Student: What is the target, and where does the binder sit? The target's sequence is: MIHKNKTKNLGRTKSHRKALLTNLAISLIKHKRITTTLAKAKALKKFIEPIITIGKKQNTHSRRIVFKKLNDKTAVFELFKNISKKNIKRNGGYTRIIKIVNRLGDFSEIAIIELVEFIERIKIMN

The starting minibinder, of 66 residues, is: EEEPELTPIIEKQLQELTEEAAGAGKNASAQYLRITIEVIKRAGGRIRVKDLIKQTKKEFREARAQ

A model of the two together, with the target as the first chain:
């Protein structure tokens, strides 16, 4: 009996998705607040939060791991210098997603994703 | 309470999404996004999400009726 193939051509799609998420993560690290589709924002949250957690260890090993994931010196520097340090006492939940454009026909929902420790929500008191 | 702010990078990214929609022939979506940007700007660059959605829908409906 000839061998059955259960998977076909999925690796290329996964590689392209990883590159997209990496670029979004670099942008989020540099700007602290970005906008994209809601689906991409949710995927980015899942991608970036483990990286911030790794950065909290503040050692050479963790820097190498994060650099391998981001491949951008400026983003790694910013993550270790500021982002992970500000989140040292936080256990996950480093990002916030805010939907700002609802679906119109087949148009994707749009959201802002931001780093919670860098973006303060101001309450207006009457 | 969620109150998005229109920073320079957010505005640039919204403009890029608008151009992508227009380039794909989704002119109603592009118009909706242009109105979204203007509603935030008129509110001083910061607006509650509920108010943004309500006002943008109103202006989009009015623009298409003309």
């Amino acid at each position: 009996m000839i061998h059955k193939n259960k998977t076909k051509n999925l690796g290329r799609t996964k590689s392209h998705r990883k590159a997209l998420l990496t670029n979004l993560a670099i942008s989020l690290i540099k700007h602290k607040r970005i906008t994209t589709t809601l689906a991409k924002a949710k995927a980015l949250k899942k991608f970036i939060e483990p990286i911030i957690t790794i950065g909290k260890k503040q050692n050479t090993h963790s820097r190498r791991i994060v650099f391998k994931k981001l491949n951008d010196k400026t983003a790694v520097f910013e993550l270790f210098k500021n982002i992970s340090k500000k989140n040292i006492k936080r256990n996950g939940g480093y990002t916030r997603i805010i939907k700002i454009v609802n679906r119109l026909g087949d148009f994707s929902e749009i959201a802002i994703i931001e780093l919670v420790e860098f973006i303060e929500r101001i309450k207006i008191m009457n | 309470e969620e109150e998005p702010e229109l920073t320079p990078i957010i505005e640039k990214q919204l403009q890029e999404l608008t151009e992508e929609a227009a380039g794909a022939g989704k002119n109603a979506s592009a118009q909706y996004l242009r109105i979204t940007i203007e509603v935030i700007k008129r509110a001083g660059g910061r607006i509650r999400v509920k108010d943004l959605i309500k006002q943008t829908k109103k202006e989009f409906r009015e623009a298409r009726a003309q």

Tutor: The target is bL17, a protein of the bacterial large ribosomal subunit. The site is a largely hydrophobic face of its strands, with a neighbouring helix and loops. All structures and binding outcomes here are computer predictions, not measurements.

Student: Does making Gln13→Asn and Ser29→Phe together in the binder raise, lower or preserve binding?

Tutor: Lowers it sharply, by prediction. Gln13, in the first helix, lies against target Ile34 and Thr35 and hydrogen-bonds to the Thr35 backbone, while Ser29, in the second, touches target Phe107. The variant has no reliable pose, and neither substitution can be blamed alone. The starting design remains the incumbent, the best so far, on which each new design is built.

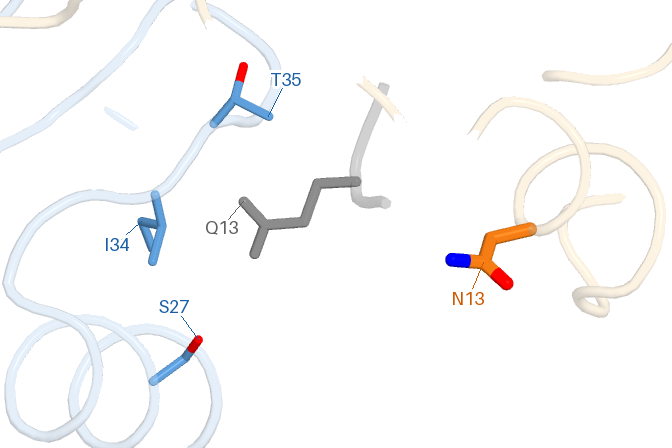
Gln13→Asn is overlaid on the earlier pose, with the old side chain gray, the new one orange, and target Ser27, Ile34 and Thr35 blue. In every panel, a dashed line is a polar contact in that particular model; only those that persist from model to model count as bonds in the text.

Student: Does binding get worse or better with Leu33→Phe?

Tutor: Worse, most likely. Leu33, in the second helix, contacts target Val101 and Phe107. A rigid ring may fit poorly there, though the variant's placement is too uncertain to show it.

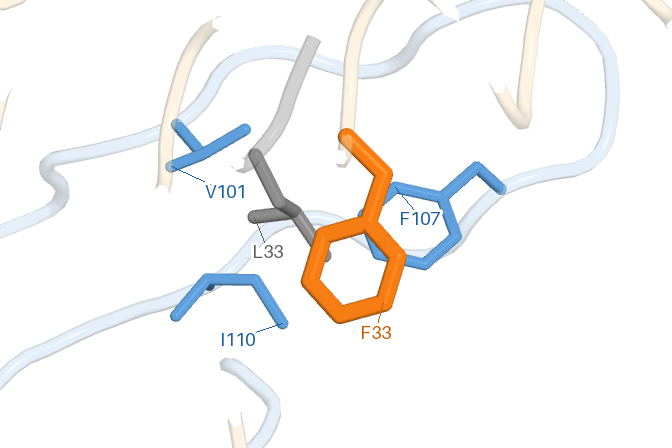
Leu33→Phe is overlaid on the earlier pose beside target Val101, Phe107 and Ile110.

Student: What does Leu17→Ile do to affinity?

Tutor: Greatly reduces it, in the model. Leu17, in the first helix, rests on target Ile110. Isoleucine branches closer to the backbone, but without a dependable pose the contacts cannot explain the loss.

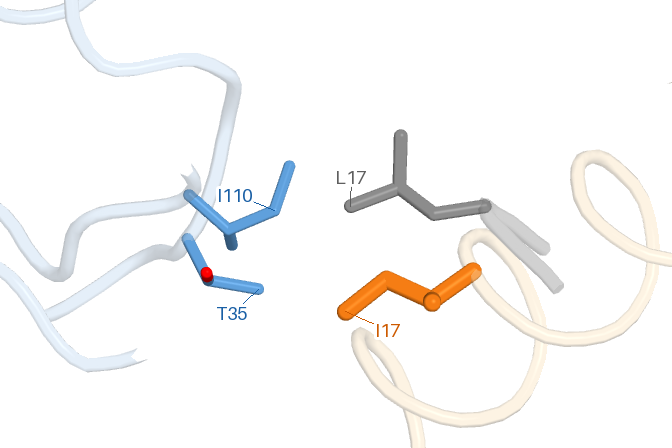
Leu17→Ile is overlaid on the earlier pose near target Thr35 and Ile110.

Student: Is binding gained or reduced with Glu5→Asp?

Tutor: Predicted binding is much reduced. Glu5, on the binder's strand, forms a salt bridge with target Arg33. Aspartate keeps the charge but is one carbon shorter, so reach may matter, although its position is unresolved.

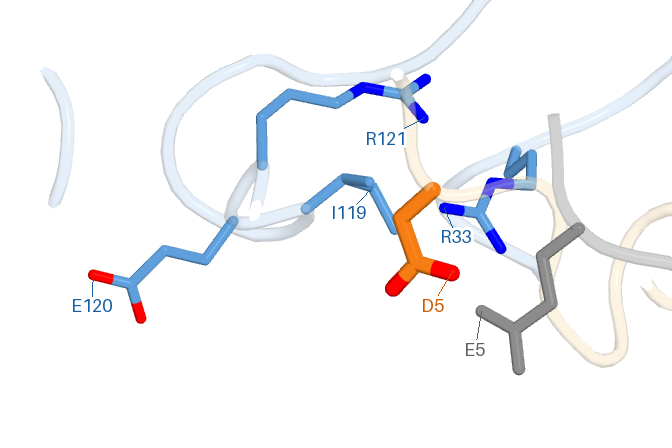
Glu5→Asp is overlaid on the earlier pose near target Arg33, Glu120 and Arg121.

Student: Does Glu3→Tyr raise, lower or preserve binding?

Tutor: Lowers it steeply, as modelled. Glu3, also on the strand, makes a backbone hydrogen bond to target Arg121. Tyrosine could in principle do the same, and no trustworthy pose emerges to explain the drop.

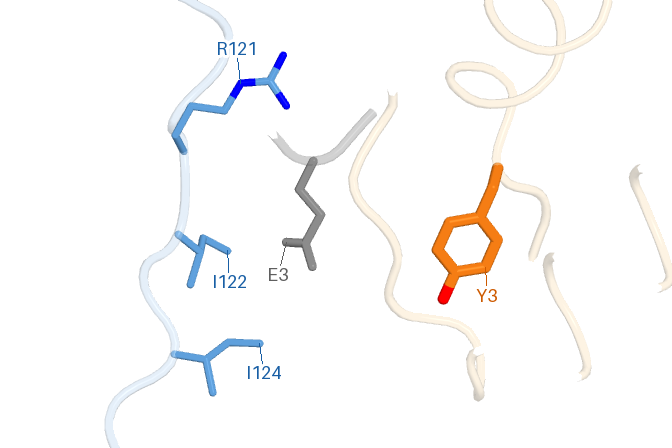
Glu3→Tyr is overlaid on the earlier pose beside target Arg121, Ile122 and Ile124.

Student: Is binding worse or better with Leu14→Ile?

Tutor: Worse, the model suggests. Leu14, in the first helix, sits against target Thr35. The variant cannot be placed confidently, but branching near the backbone may disturb that fit or the helix.

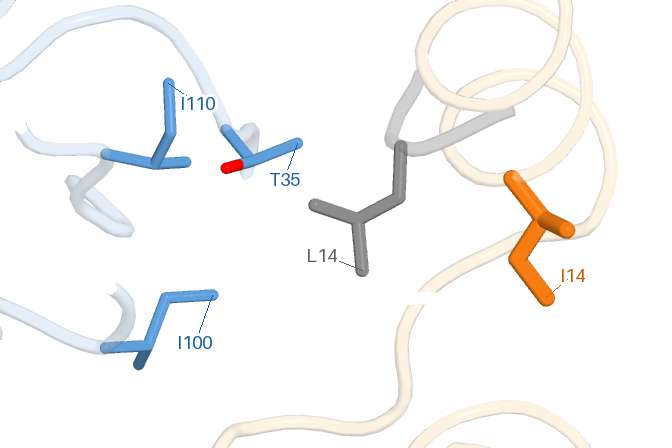
Leu14→Ile is overlaid on the earlier pose near target Thr35, Ile100 and Ile110.

Student: And what does Leu14→Ser do to affinity?

Tutor: Reduces predicted affinity severely, again leaving no reliable pose. Small, polar serine probably cannot cover target Thr35 as leucine does. Together with the isoleucine result, this suggests both bulk and shape matter.

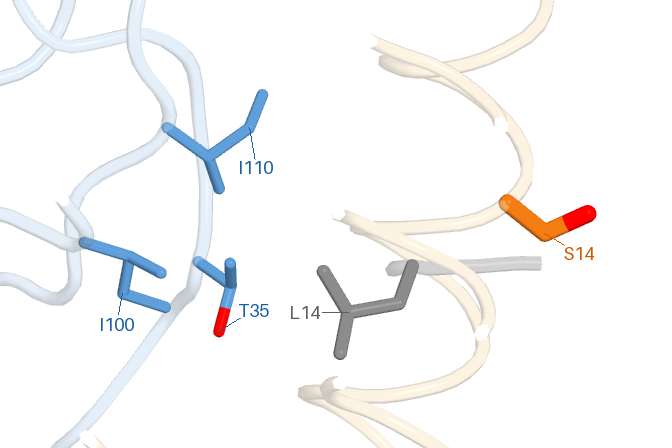
Leu14→Ser is shown with target Thr35, Ile100 and Ile110.

Student: Is binding gained or reduced with Ser29→Phe plus Thr36→Leu?

Tutor: Gained, by a large predicted margin, making this the incumbent. Where Ser29 meets only target Phe107, Phe29 also reaches Ser108 and Ile110. Further along the second helix, Thr36 only grazes target Val101, whereas Leu36 settles against it. Binder Ala28, Tyr32 and Phe60 gain contact with Phe107, while binder Leu33 loses Val101 and Phe107. Burying more hydrophobic surface plausibly helps, but the credit belongs to the pair.

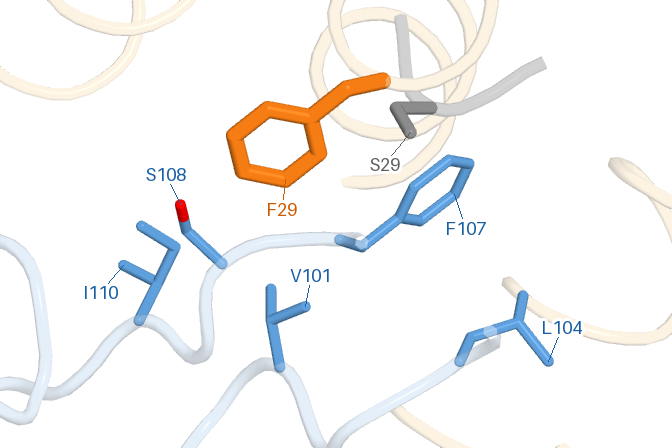
Ser29→Phe is shown with target Val101, Leu104, Phe107, Ser108 and Ile110.

Student: On this incumbent, does Leu17→Ile raise, lower or preserve binding?

Tutor: Raises it, by prediction, and the substitution is kept. Both side chains touch target Thr36 and Ile110, while binder Ile10 picks up target Ile112. The same substitution hurts the starting design, so its effect appears to depend on the surrounding packing.

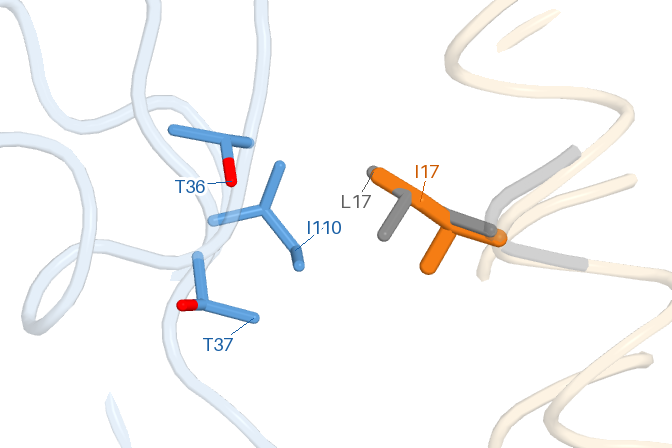
Leu17→Ile is shown with target Thr36, Thr37 and Ile110.

Student: Does binding get worse or better with Ile9→Leu?

Tutor: Worse, in the model. Either residue in this first-helix position contacts target His31, but binder Ile17 loses target Thr36. That may reflect a small shift of the helix.

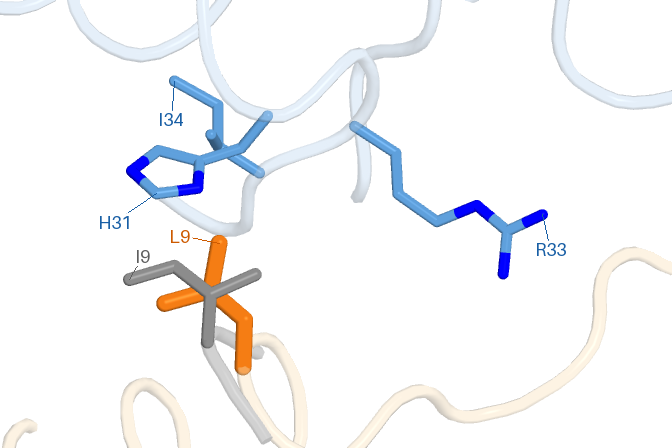
Ile9→Leu is shown with target His31, Arg33 and Ile34.

Student: What does Pro4→Val do to affinity?

Tutor: Raises computed affinity, giving a new incumbent. Valine keeps proline's contacts with target Ile100 and Ile112. Binder Glu3 regains its backbone hydrogen bond to target Arg121, though binder Leu52 leaves Ile100. Valine suits strands better than proline, which may help align this backbone.

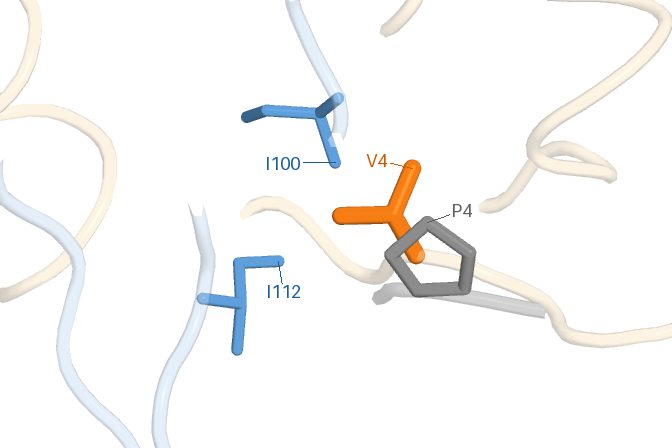
Pro4→Val is shown with target Ile100 and Ile112.

Student: Is binding gained or reduced with Phe29→Leu and Val49→Glu?

Tutor: Reduced heavily, by prediction, with no dependable pose. Phe29 covers target Phe107, Ser108 and Ile110, while Val49, in the third helix, just brushes target Ile98 and Lys99. Losing the ring, adding a charge, or both could be responsible.

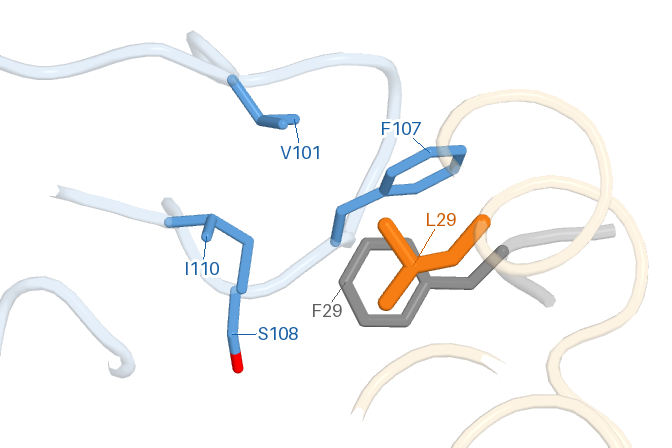
Phe29→Leu is shown with target Val101, Phe107, Ser108 and Ile110.

Student: Do Leu14→Lys and Leu36→Ile together raise, lower or preserve binding?

Tutor: They lower expected binding sharply. The leucines contact target Thr35 and Val101, respectively, and the variant's placement is uncertain. Trouble from lysine would fit the other results at position 14, but isoleucine may contribute.

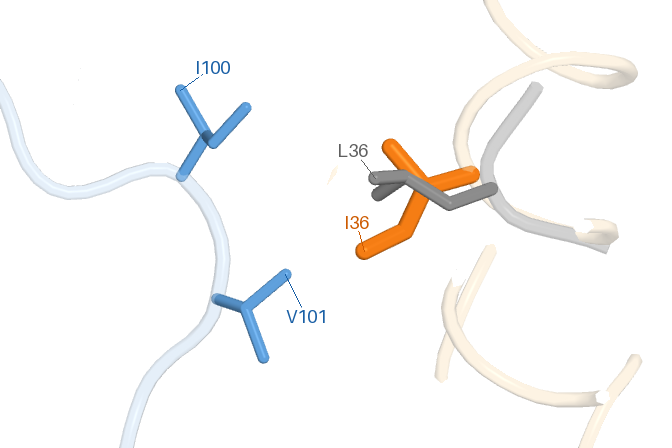
Leu36→Ile is overlaid on the earlier pose beside target Ile100 and Val101.

Student: Is binding worse or better with Ile10→Val and Tyr32→Arg?

Tutor: Far worse, as modelled. Ile10, in the first helix, spans target Arg33, Ile34 and Thr35, but the smaller valine reaches only Arg33. Tyr32 lies against target Val101, Leu104 and Phe107, but arginine keeps only Leu104. Binder Phe60 also loses Phe107. Both substitutions thin the packing, so either may be costly.

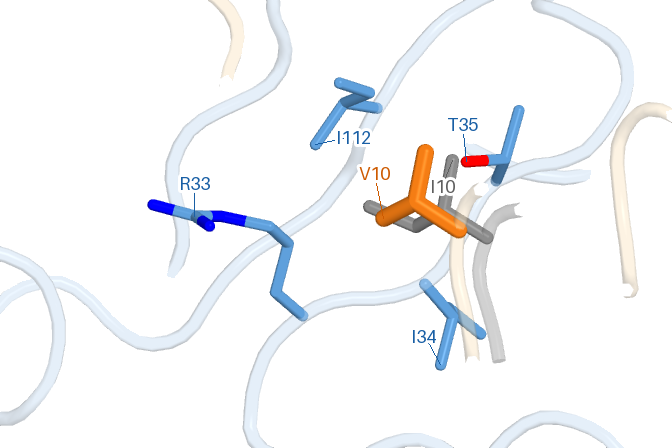
Ile10→Val is shown with target Arg33, Ile34, Thr35 and Ile112.

Student: What does Glu2→Leu do to affinity?

Tutor: Leaves predicted affinity about the same, so the incumbent keeps Glu2. This loop residue touches target Ile98, and leucine adds target Arg121. An extra contact so near the chain's end may be worth little.

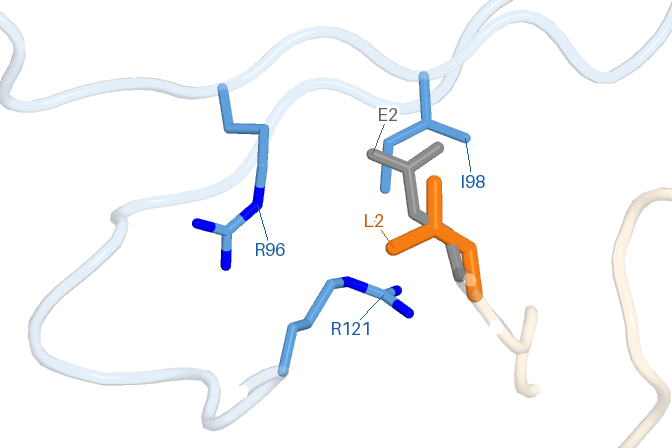
Glu2→Leu is shown with target Arg96, Ile98 and Arg121.

Student: Is binding gained or reduced with Glu3→Trp and Ile10→Gln?

Tutor: Reduced, the model predicts. Trp3 retains the backbone bond to target Arg121 and adds contact with target Ile124. Gln10 keeps isoleucine's partners and hydrogen-bonds to target Thr35, and binder Leu52 returns to target Ile100. However, binder Glu5 loses its salt bridge to target Arg33. That loss, or burying a polar amide, may outweigh the additions.

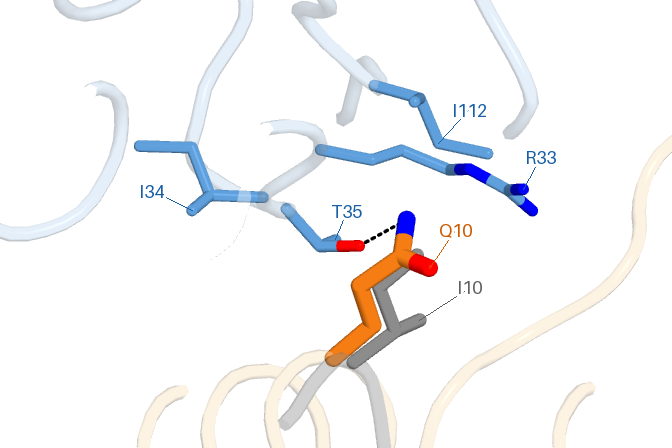
Ile10→Gln is shown with target Arg33, Ile34, Thr35 and Ile112.

Student: Does Phe29→Val raise, lower or preserve binding?

Tutor: Lowers it greatly, by prediction. Valine touches target Leu104 and Phe107 but gives up Ser108 and Ile110, and binder Ala28, Tyr32 and Phe60 all lose Phe107. This lone substitution suggests that the large ring organizes the packing around the target's loop.

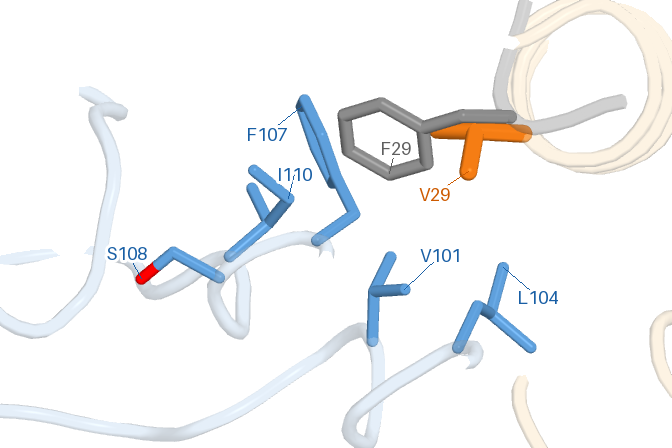
Phe29→Val is shown with target Leu104, Phe107, Ser108 and Ile110.

Student: Does binding get worse or better with Gln13→Asn and Phe29→Lys?

Tutor: Worse, as computed. Asn13 still touches target Thr35 and bonds to its backbone, but misses Ile34. Lys29 holds only target Phe107. Binder Ile10 loses Thr35, and binder Phe60 loses Phe107. Poorer packing at either site could explain the result.

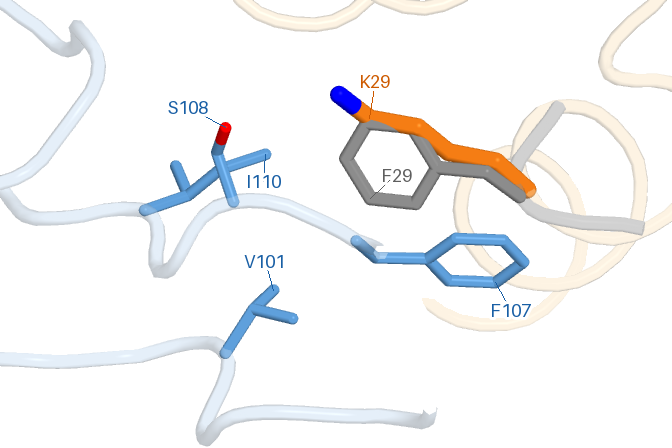
Phe29→Lys is shown with target Val101, Phe107, Ser108 and Ile110.

Student: Which design is best overall?

Tutor: The one carrying Pro4→Val, Leu17→Ile, Ser29→Phe and Thr36→Leu. Its interface is confidently modelled, and it is predicted to bind far better than the start. Its sequence is: EEEVELTPIIEKQLQEITEEAAGAGKNAFAQYLRILIEVIKRAGGRIRVKDLIKQTKKEFREARAQ

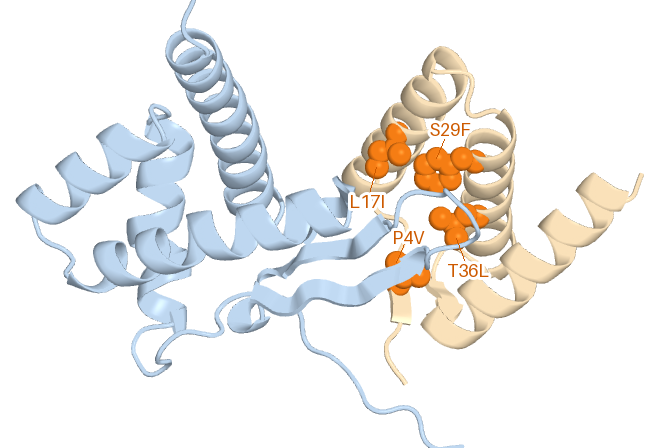
The final complex has the target pale blue and the binder pale orange, with side chains that differ from the start as orange spheres.

Student: So what does this target want from a binder?

Tutor: The predictions favor an aromatic cluster around target Phe107, with binder Phe29 joined by Tyr32 and Phe60, and Leu36 nearby on target Val101. In the first helix, they favor Ile9 on target His31, then Ile10, Gln13 and Leu14 along the target strand from Arg33 to Thr35, combining hydrophobic packing with glutamine's hydrogen bond. Ile17, on target Ile110, is favored only once Phe29 and Leu36 are present. On the binder's strand, they favor Val4 against target Ile100 and Ile112, Glu3 making a backbone bond to target Arg121, and Glu5 reaching target Arg33.

They disfavor giving up the ring at binder position 29, shortening Glu5, replacing Leu14, putting leucine at 9, or placing aromatics at 3 or 33. Added contacts alone do not guarantee better predicted binding.